The target was a Reelin domain-containing protein from Pieris macdunnoughi.

Target sequence: MISRLVVLFLLYWRHRTQPLSTIPYRFVASSAMYRPGMRITVSIEGVDTFKGFFIQARSVETNDWIGAWEKTPNTTVHPECSSVTHADPRDKSRATLVWRSPQHTHGRVYFTGTILKNYGTFWSNLIADAPQDPADLQIIG

Starting minibinder sequence: LDEEMREAMEALKEALGPKARVLAVFYDPEEDIWYFIVQFPGEEAERARVKKEGDIYIVMMGP

A model of the two together, with the target as the first chain:
Amino acid sequence: MISRLVVLFLLYWRHRTQPLSTIPYRFVASSAMYRPGMRITVSIEGVDTFKGFFIQARSVETNDWIGAWEKTPNTTVHPECSSVTHADPRDKSRATLVWRSPQHTHGRVYFTGTILKNYGTFWSNLIADAPQDPADLQIIG
Amino acid sequence: LDEEMREAMEALKEALGPKARVLAVFYDPEEDIWYFIVQFPGEEAERARVKKEGDIYIVMMGP
């Protein structure tokens, strides 16, 4: 007897990531640079709701998973791949997550992930905006 | 649980082959379904579902 059976259904149409231009959320990080043991806040906000997210932190220099997420009652963390996800699939209009950098390094980090509006509608390969304020360019009028 | 997630991921990889990259994992406790966001080389990321029914795993790429 086969100890595990796997059955694949390939249907005519598939659910693919939504175009980035249609995303109804802001996905931002408080910094793109870190010092040892530094906390960076990563947030998702929007007028539309979302059921969940899956976010990872990676080094810009090495593209490796780095750092750790602080656990909350509303999240599940996977420290083995420096990722955080929702613990509760109820609709949310915002999420605030805290990432802690490695204790002995400094560098640049980026936050990538997927935001799930519902199980058929999602935006993948997102990168959180670094804290660059467009108002800092106000000299252009 | 992490072990259940690993089993679902192994079933997914067995069904889809080694070129599918797993970008995200979500669990729906109401339907008891694992959702994976996967990406094949040169394609857009897409949703896959894995559900365990008794001793079999059902992997679905579609509605």
């Amino acid at each position: 007897m086969i100890s595990r059976l796997v059955v694949l259904f390939l249907l005519y149409w598939r659910h693919r990531t939504q175009p980035l231009s249609t995303i109804p959320y802001r996905f931002v990080a408080s910094s793109a640079m870190y010092r040892p043991g530094m906390r960076i806040t990563v947030s998702i906000e929007g007028v539309d709701t979302f059921k969940g997210f899956f976010i990872q932190a990676r080094s810009v220099e090495t593209n490796d998973w780095i750092g750790a997420w602080e656990k909350t009652p509303n999240t599940t963390v996977h420290p083995e791949c420096s990722s955080v996800t929702h613990a509760d699939p109820r609709d949310k209009s915002r999420a605030t997550l805290v990432w802690r950098s490695p204790q002995h390094t400094h560098g640049r980090v980026y936050f990538t992930g997927t935001i799930l509006k519902n199980y058929g509608t999602f935006w993948s390969n997102l990168i959180a905006d670094a804290p660059q304020d467009p108002a800092d360019l106000q000299i252009i009028g | 649980l992490d072990e259940e997630m690993r089993e679902a991921m192994e079933a997914l990889k067995e069904a889809l082959g080694p070129k599918a990259r797993v970008l995200a994992v979500f669990y729906d406790p109401e339907e008891d379904i694992w959702y994976f966001i996967v990406q094949f080389p040169g394609e857009e990321a897409e949703r896959a579902r894995v559900k365990k029914e008794g001793d079999i795993y059902i992997v679905m790429m579609g509605p």

All structures and binding outcomes described here were computed, and none was measured experimentally.

Round 1 introduced E14Y, and with it in place the binder was predicted to underperform the starting design, the initial incumbent. Glu14, in the binder's first helix, had rested against target Val6. The variant had no reliable bound pose, so the reason for the decline could not be read from its contacts.

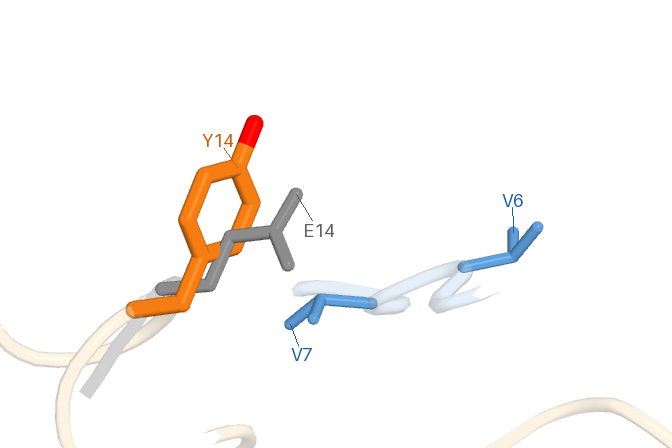
E14Y near target Val6 and Val7, with the old side chain in gray, the new one in orange and target residues in blue. In every panel, a dashed line is a polar contact in that particular model; the description keeps to bonds found in a majority of the models.

Under the round 2 changes, L23A, A24L, E46R and P63M, predicted binding was far worse. Binder Leu23 had only grazed the target, but Ala24 in strand 1 had packed against target Phe54, Glu46 in strand 3 had formed a salt bridge with target Arg14, and the terminal Pro63 had touched target Leu11 and Trp13. No dependable pose remained. Crowding at position 24 and a positive charge facing target Arg14 and Arg16 were both plausible causes.

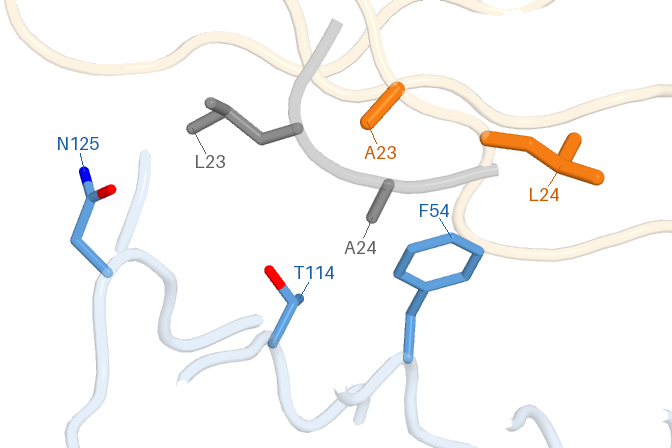
L23A and A24L, laid onto the earlier pose, with target Phe54, Thr114 and Asn125.

Round 3 combined A15G, L23V, Y57I and M61E, and there was reason to expect weaker binding. Binder Ala15 had touched target Leu8, while Leu23 was peripheral. In strand 4, Tyr57 and Met61 had paired their backbones with the target strand spanning Leu5 to Leu11, and their side chains had covered target Arg4, Val6 and Leu10. The variant's placement was uncertain, but smaller or charged replacements may have weakened this largely nonpolar packing.

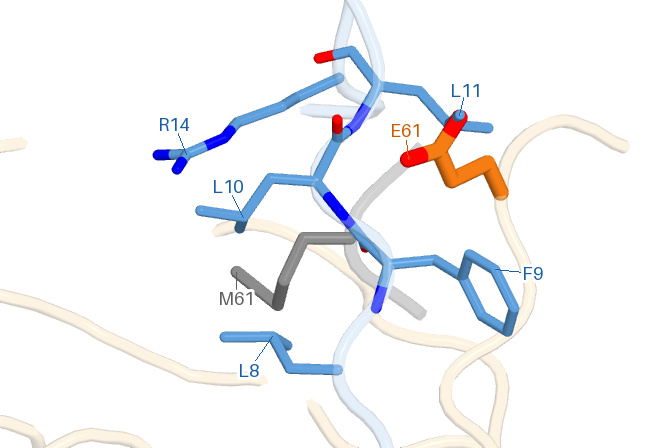
M61E, laid onto the earlier pose, with target Leu8, Phe9, Leu10, Leu11 and Arg14.

The round 4 form, carrying A24M, E43D and E46K, was predicted to perform far worse than the incumbent and could not be placed convincingly. Binder Glu43, in a loop, had only brushed target Arg14 and Arg16. As in round 2, the changes both enlarged the residue facing target Phe54 and reversed the charge that had paired with target Arg14, so the two effects could not be separated.

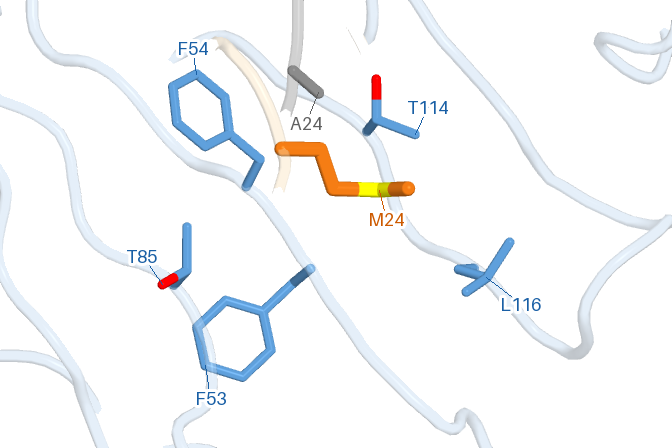
A24M with target Phe53, Phe54, Thr85, Thr114 and Leu116.

With A45G in place in round 5, the modelled binder underperformed the incumbent. Ala45, in the loop before strand 3, had packed against target Thr17 and shared a backbone hydrogen bond with it. Glycine can make the same bond, but it lacks the methyl group and loosens the backbone, which may explain why no firm pose emerged.

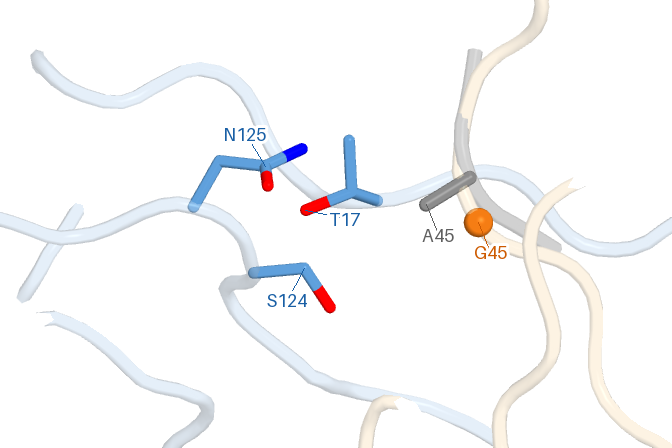
A45G with target Thr17, Ser124 and Asn125.

Under R21Q and D28E in round 6, predicted binding was better, and both changes were carried forward. Binder position 21 made no lasting target contact as either residue. Glu28, in strand 1, packed against target Tyr119 as aspartate had, and binder Met61 lost its backbone hydrogen bond to target Leu11. These contacts did not explain the gain.

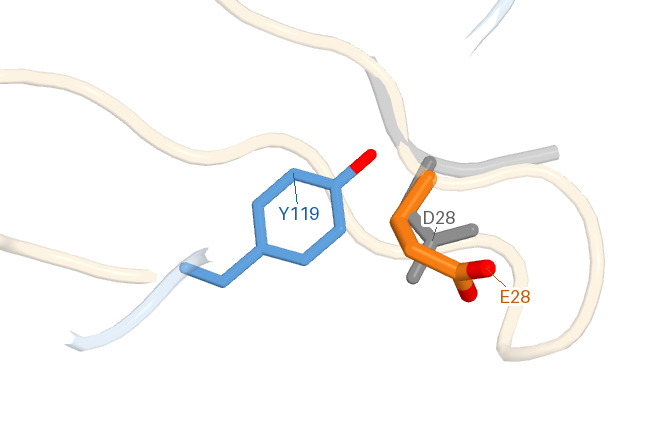
D28E with target Tyr119.

In round 7, there was reason to expect that M5H, A24M and P63I made binding far weaker, and no credible pose was found. Binder Met5, in the first helix, had packed against target His78, and Pro63 against target Leu11 and Trp13. Binder Glu46 was intact this time, which strengthened the suspicion that position 24 had little room beside target Phe54, although the other changes could have contributed.

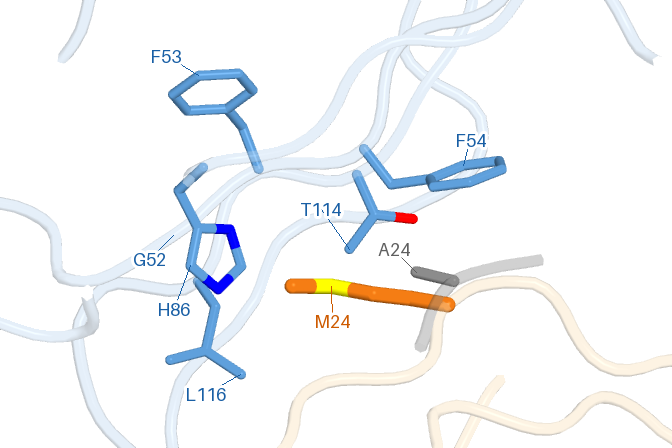
A24M with target Gly52, Phe53, Phe54, His86, Thr114 and Leu116.

Round 8 tested V25Y alone, and this form performed far worse than the incumbent in the prediction. Val25, in binder strand 1, had made only glancing contact with target Phe54 and Thr85. The variant had no trustworthy pose. A large ring may not have fitted there, either against the target or within the binder's own fold.

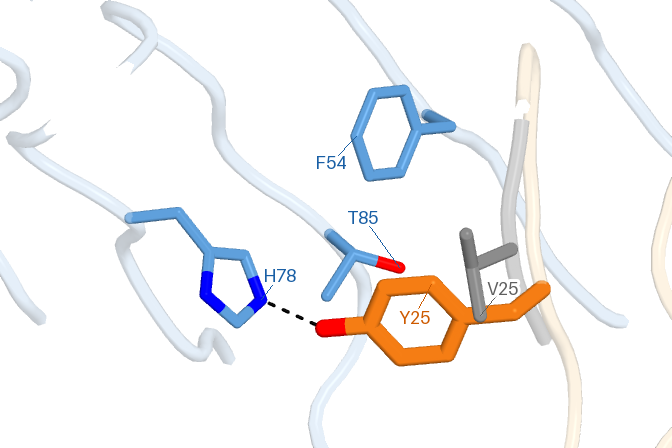
V25Y with target Phe54, His78 and Thr85.

With R47M in place in round 9, the binder was predicted to outperform the incumbent and replaced it. Arg47, in strand 3, had packed against target His15 and Phe122 and hydrogen-bonded to the backbone of target Tyr119. Methionine gave up that bond and the His15 packing but kept the backbone pairing with His15 and lay against both Tyr119 and Phe122. Binder Met61 regained its bond to target Leu11, and binder Pro63 reached target His15. A long, flexible nonpolar chain appeared to suit this aromatic patch.

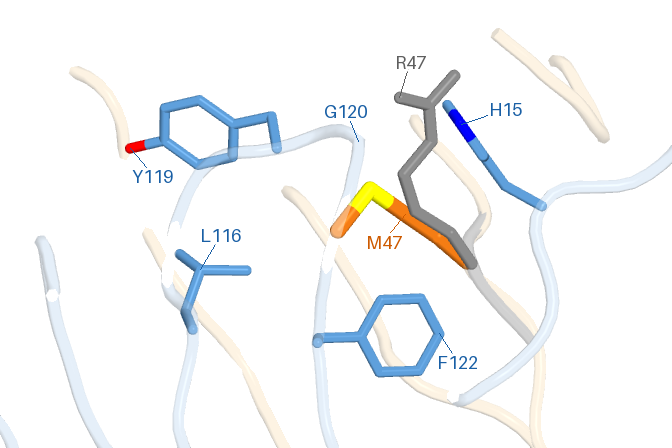
R47M with target His15, Leu116, Tyr119, Gly120 and Phe122.

Under A8S, I56V and I58Y in round 10, predicted binding was essentially unaffected, and the incumbent was retained. Binder position 8 stayed clear of the target. In strand 4, Val56 kept the contact with target Leu5, while Tyr58 covered target Val7 as well as Phe9. Binder Glu43 gained a salt bridge with target Arg16, and binder Glu14 lost contact with target Val6. The broader aromatic packing came with no net benefit.

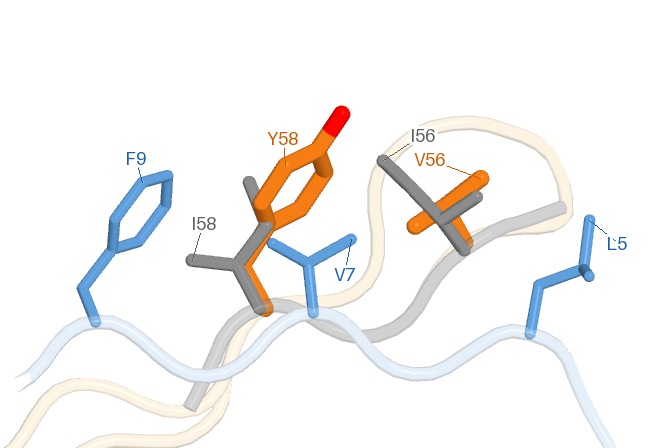
I58Y and I56V with target Leu5, Val7 and Phe9.

Round 11 brought A24W, I37M and E44F, with reason to expect far weaker binding. Binder Ile37, in strand 2, had packed against target Phe122, while Glu44 had lain at the fringe of target Arg16 and Thr17. No reliable complex was modelled. Tryptophan in place of Ala24 again suggested crowding against target Phe54, though this change was not isolated.

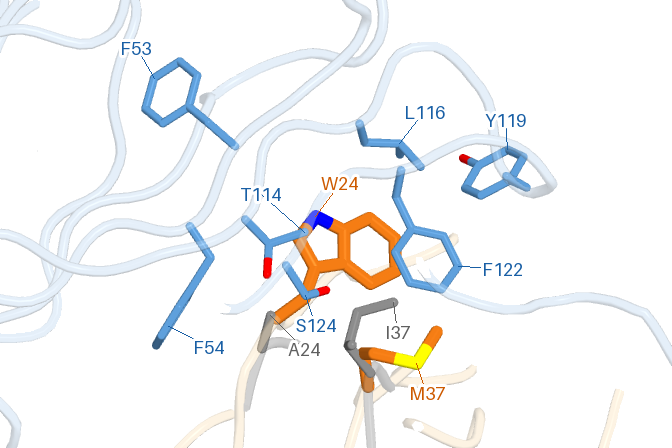
A24W and I37M with target Phe53, Phe54, Thr114, Leu116, Tyr119, Phe122 and Ser124.

The round 12 form, with E14F, I37W, D55M and I58V, was computed to perform far worse than the incumbent and lacked a dependable pose. Binder Glu14 had by then formed a salt bridge with target Arg4, which phenylalanine could not keep, and binder Asp55 had only skimmed target Leu5. Tryptophan may have been too bulky beside target Phe122, and valine may have covered target Phe9 less well than isoleucine.

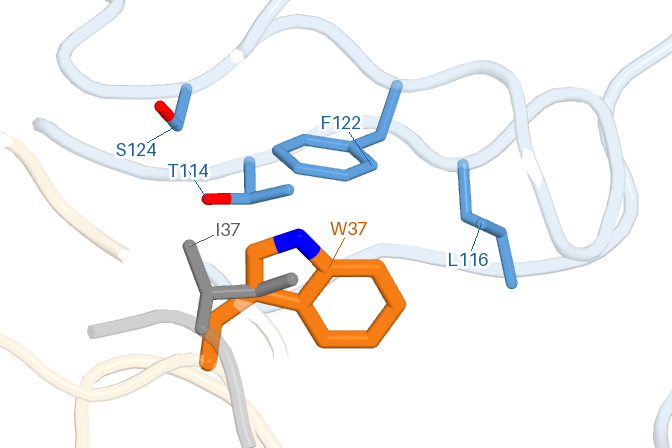
I37W with target Thr114, Leu116, Phe122 and Ser124.

With A11I in place in round 13, the binder matched the incumbent in the prediction, and the change was not kept. Ala11, in the first helix, had touched target Val6, and isoleucine also reached target Arg4. Binder Glu14 lost its packing against Val6, so the larger side chain seemed to redistribute contact more than add to it.

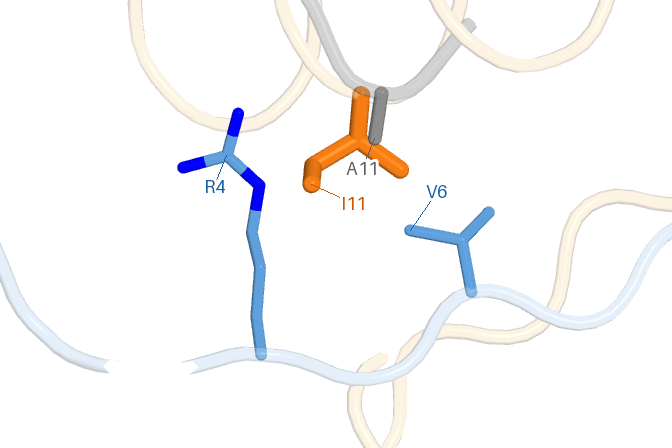
A11I with target Arg4 and Val6.

Under E10L, E14Y and I56K in round 14, modelled binding was about the same, and the incumbent stood. Binder Leu10 lost the glutamate's faint contact with target Arg4. Binder Tyr14 gave up the Arg4 salt bridge but packed against target Ile2 and Val6, and binder Lys56 still touched target Leu5. Elsewhere, binder Lys52 came close to the like-charged target Arg4, and binder Leu16 left target Leu8. Tyr14 was tolerated here, unlike in round 1, so its effect apparently depended on the surrounding sequence.

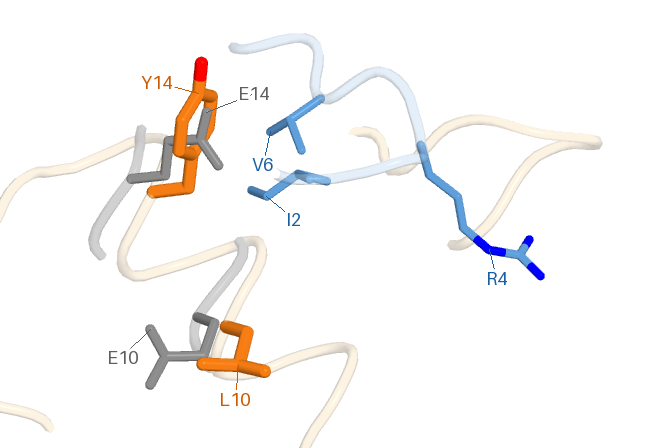
E14Y and E10L with target Ile2, Arg4 and Val6.

For L23W, Q39Y and P63A in round 15, there was reason to expect far weaker binding, and the pose was uncertain. Binder Gln39, in strand 2, had hydrogen-bonded to target Asn125, which binder Leu23 had also grazed. Two large rings may have crowded this polar spot, while alanine offered less surface than Pro63 to target Leu11, Trp13 and His15.

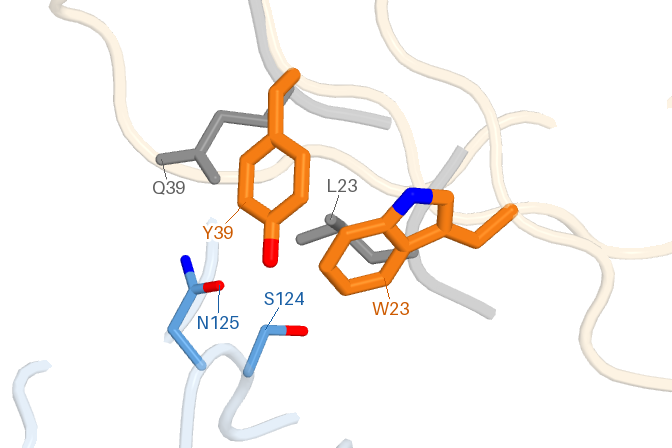
L23W and Q39Y, laid onto the earlier pose, with target Ser124 and Asn125.

The round 16 form, carrying E3K, E28N and I56V, was predicted to perform better than the incumbent and took its place. Binder position 3 had no steady target contact before or after. Binder Glu28 had by then been hydrogen-bonded to target Tyr119, whereas Asn28 packed against it, and binder Val56 maintained contact with target Leu5. Binder Met47 gained packing on target His15, and binder Pro63 left target Leu11. These modest shifts did not clearly account for the improvement.

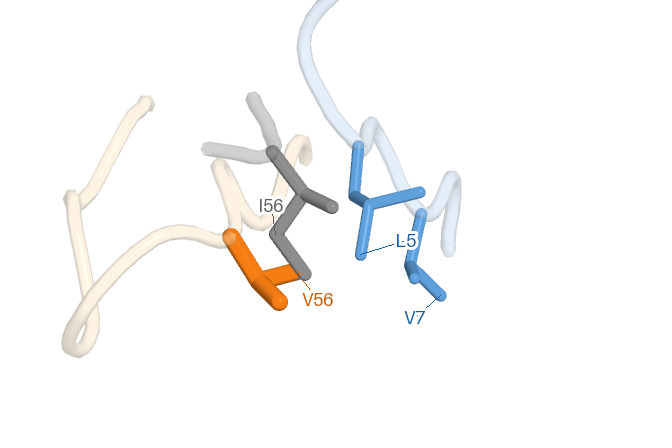
I56V with target Leu5 and Val7.

With A8S, M47R, I58Y and M60E in place in round 17, the binder was predicted to outperform the incumbent, and all were kept. Binder Ser8 made no steady target contact. Binder Arg47 restored the hydrogen bond to the backbone of target Tyr119 while packing against target His15 and Phe122. Binder Tyr58 again spanned target Val7 and Phe9, and Glu60 touched Phe9 as methionine had, presumably through its methylene groups. Binder Leu16 lost contact with target Leu8. A8S and I58Y had been part of a neutral combination, and arginine had previously done worse than methionine, so no single change could be credited.

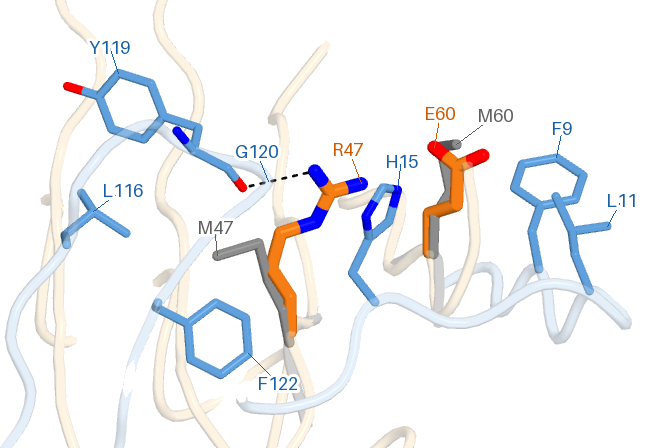
M47R and M60E with target Phe9, Leu11, His15, Leu116, Tyr119, Gly120 and Phe122.

The round 17 design was the best overall, with a confidently modelled interface and far better predicted binding than the start. Its net changes were E3K, A8S, R21Q, D28N, I56V, I58Y and M60E.

Final sequence: LDKEMRESMEALKEALGPKAQVLAVFYNPEEDIWYFIVQFPGEEAERARVKKEGDVYYVEMGP

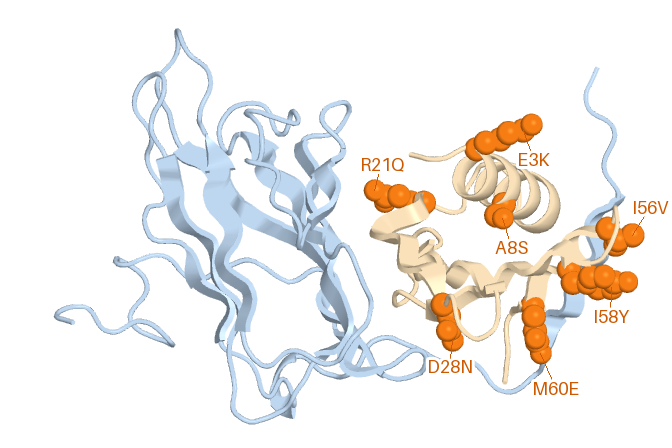
The final complex, with the target in pale blue, the binder in pale orange and side chains that differ from the start as orange spheres.

Overall, the predictions favored a binder strand that paired with target Leu5 to Leu11 through the backbones of Tyr57, Val59 and Met61, with mostly nonpolar or aromatic side chains covering the target's, although binder position 60 accepted glutamate. Along target Arg14 to Thr17, they favored alanine over glycine at binder position 45, an acid at 46, and a long chain, methionine or arginine, at 47. The target's aromatic face was met by a small binder Ala24 against Phe54, by binder Phe26 against Phe53, Phe54, His86, Thr114 and Leu116, by binder Asn28 and Tyr35 against Tyr119, and by binder Ile37 against Phe122. Binder Gln39 provided a polar partner for target Asn125, and binder Pro63 covered target Leu11 and Trp13.

The predictions disfavored tyrosine at binder position 25 and, on evidence from combined changes only, larger residues at 24, positive charge at 46, bulky rings at 23, 37 and 39, and replacement of Pro63.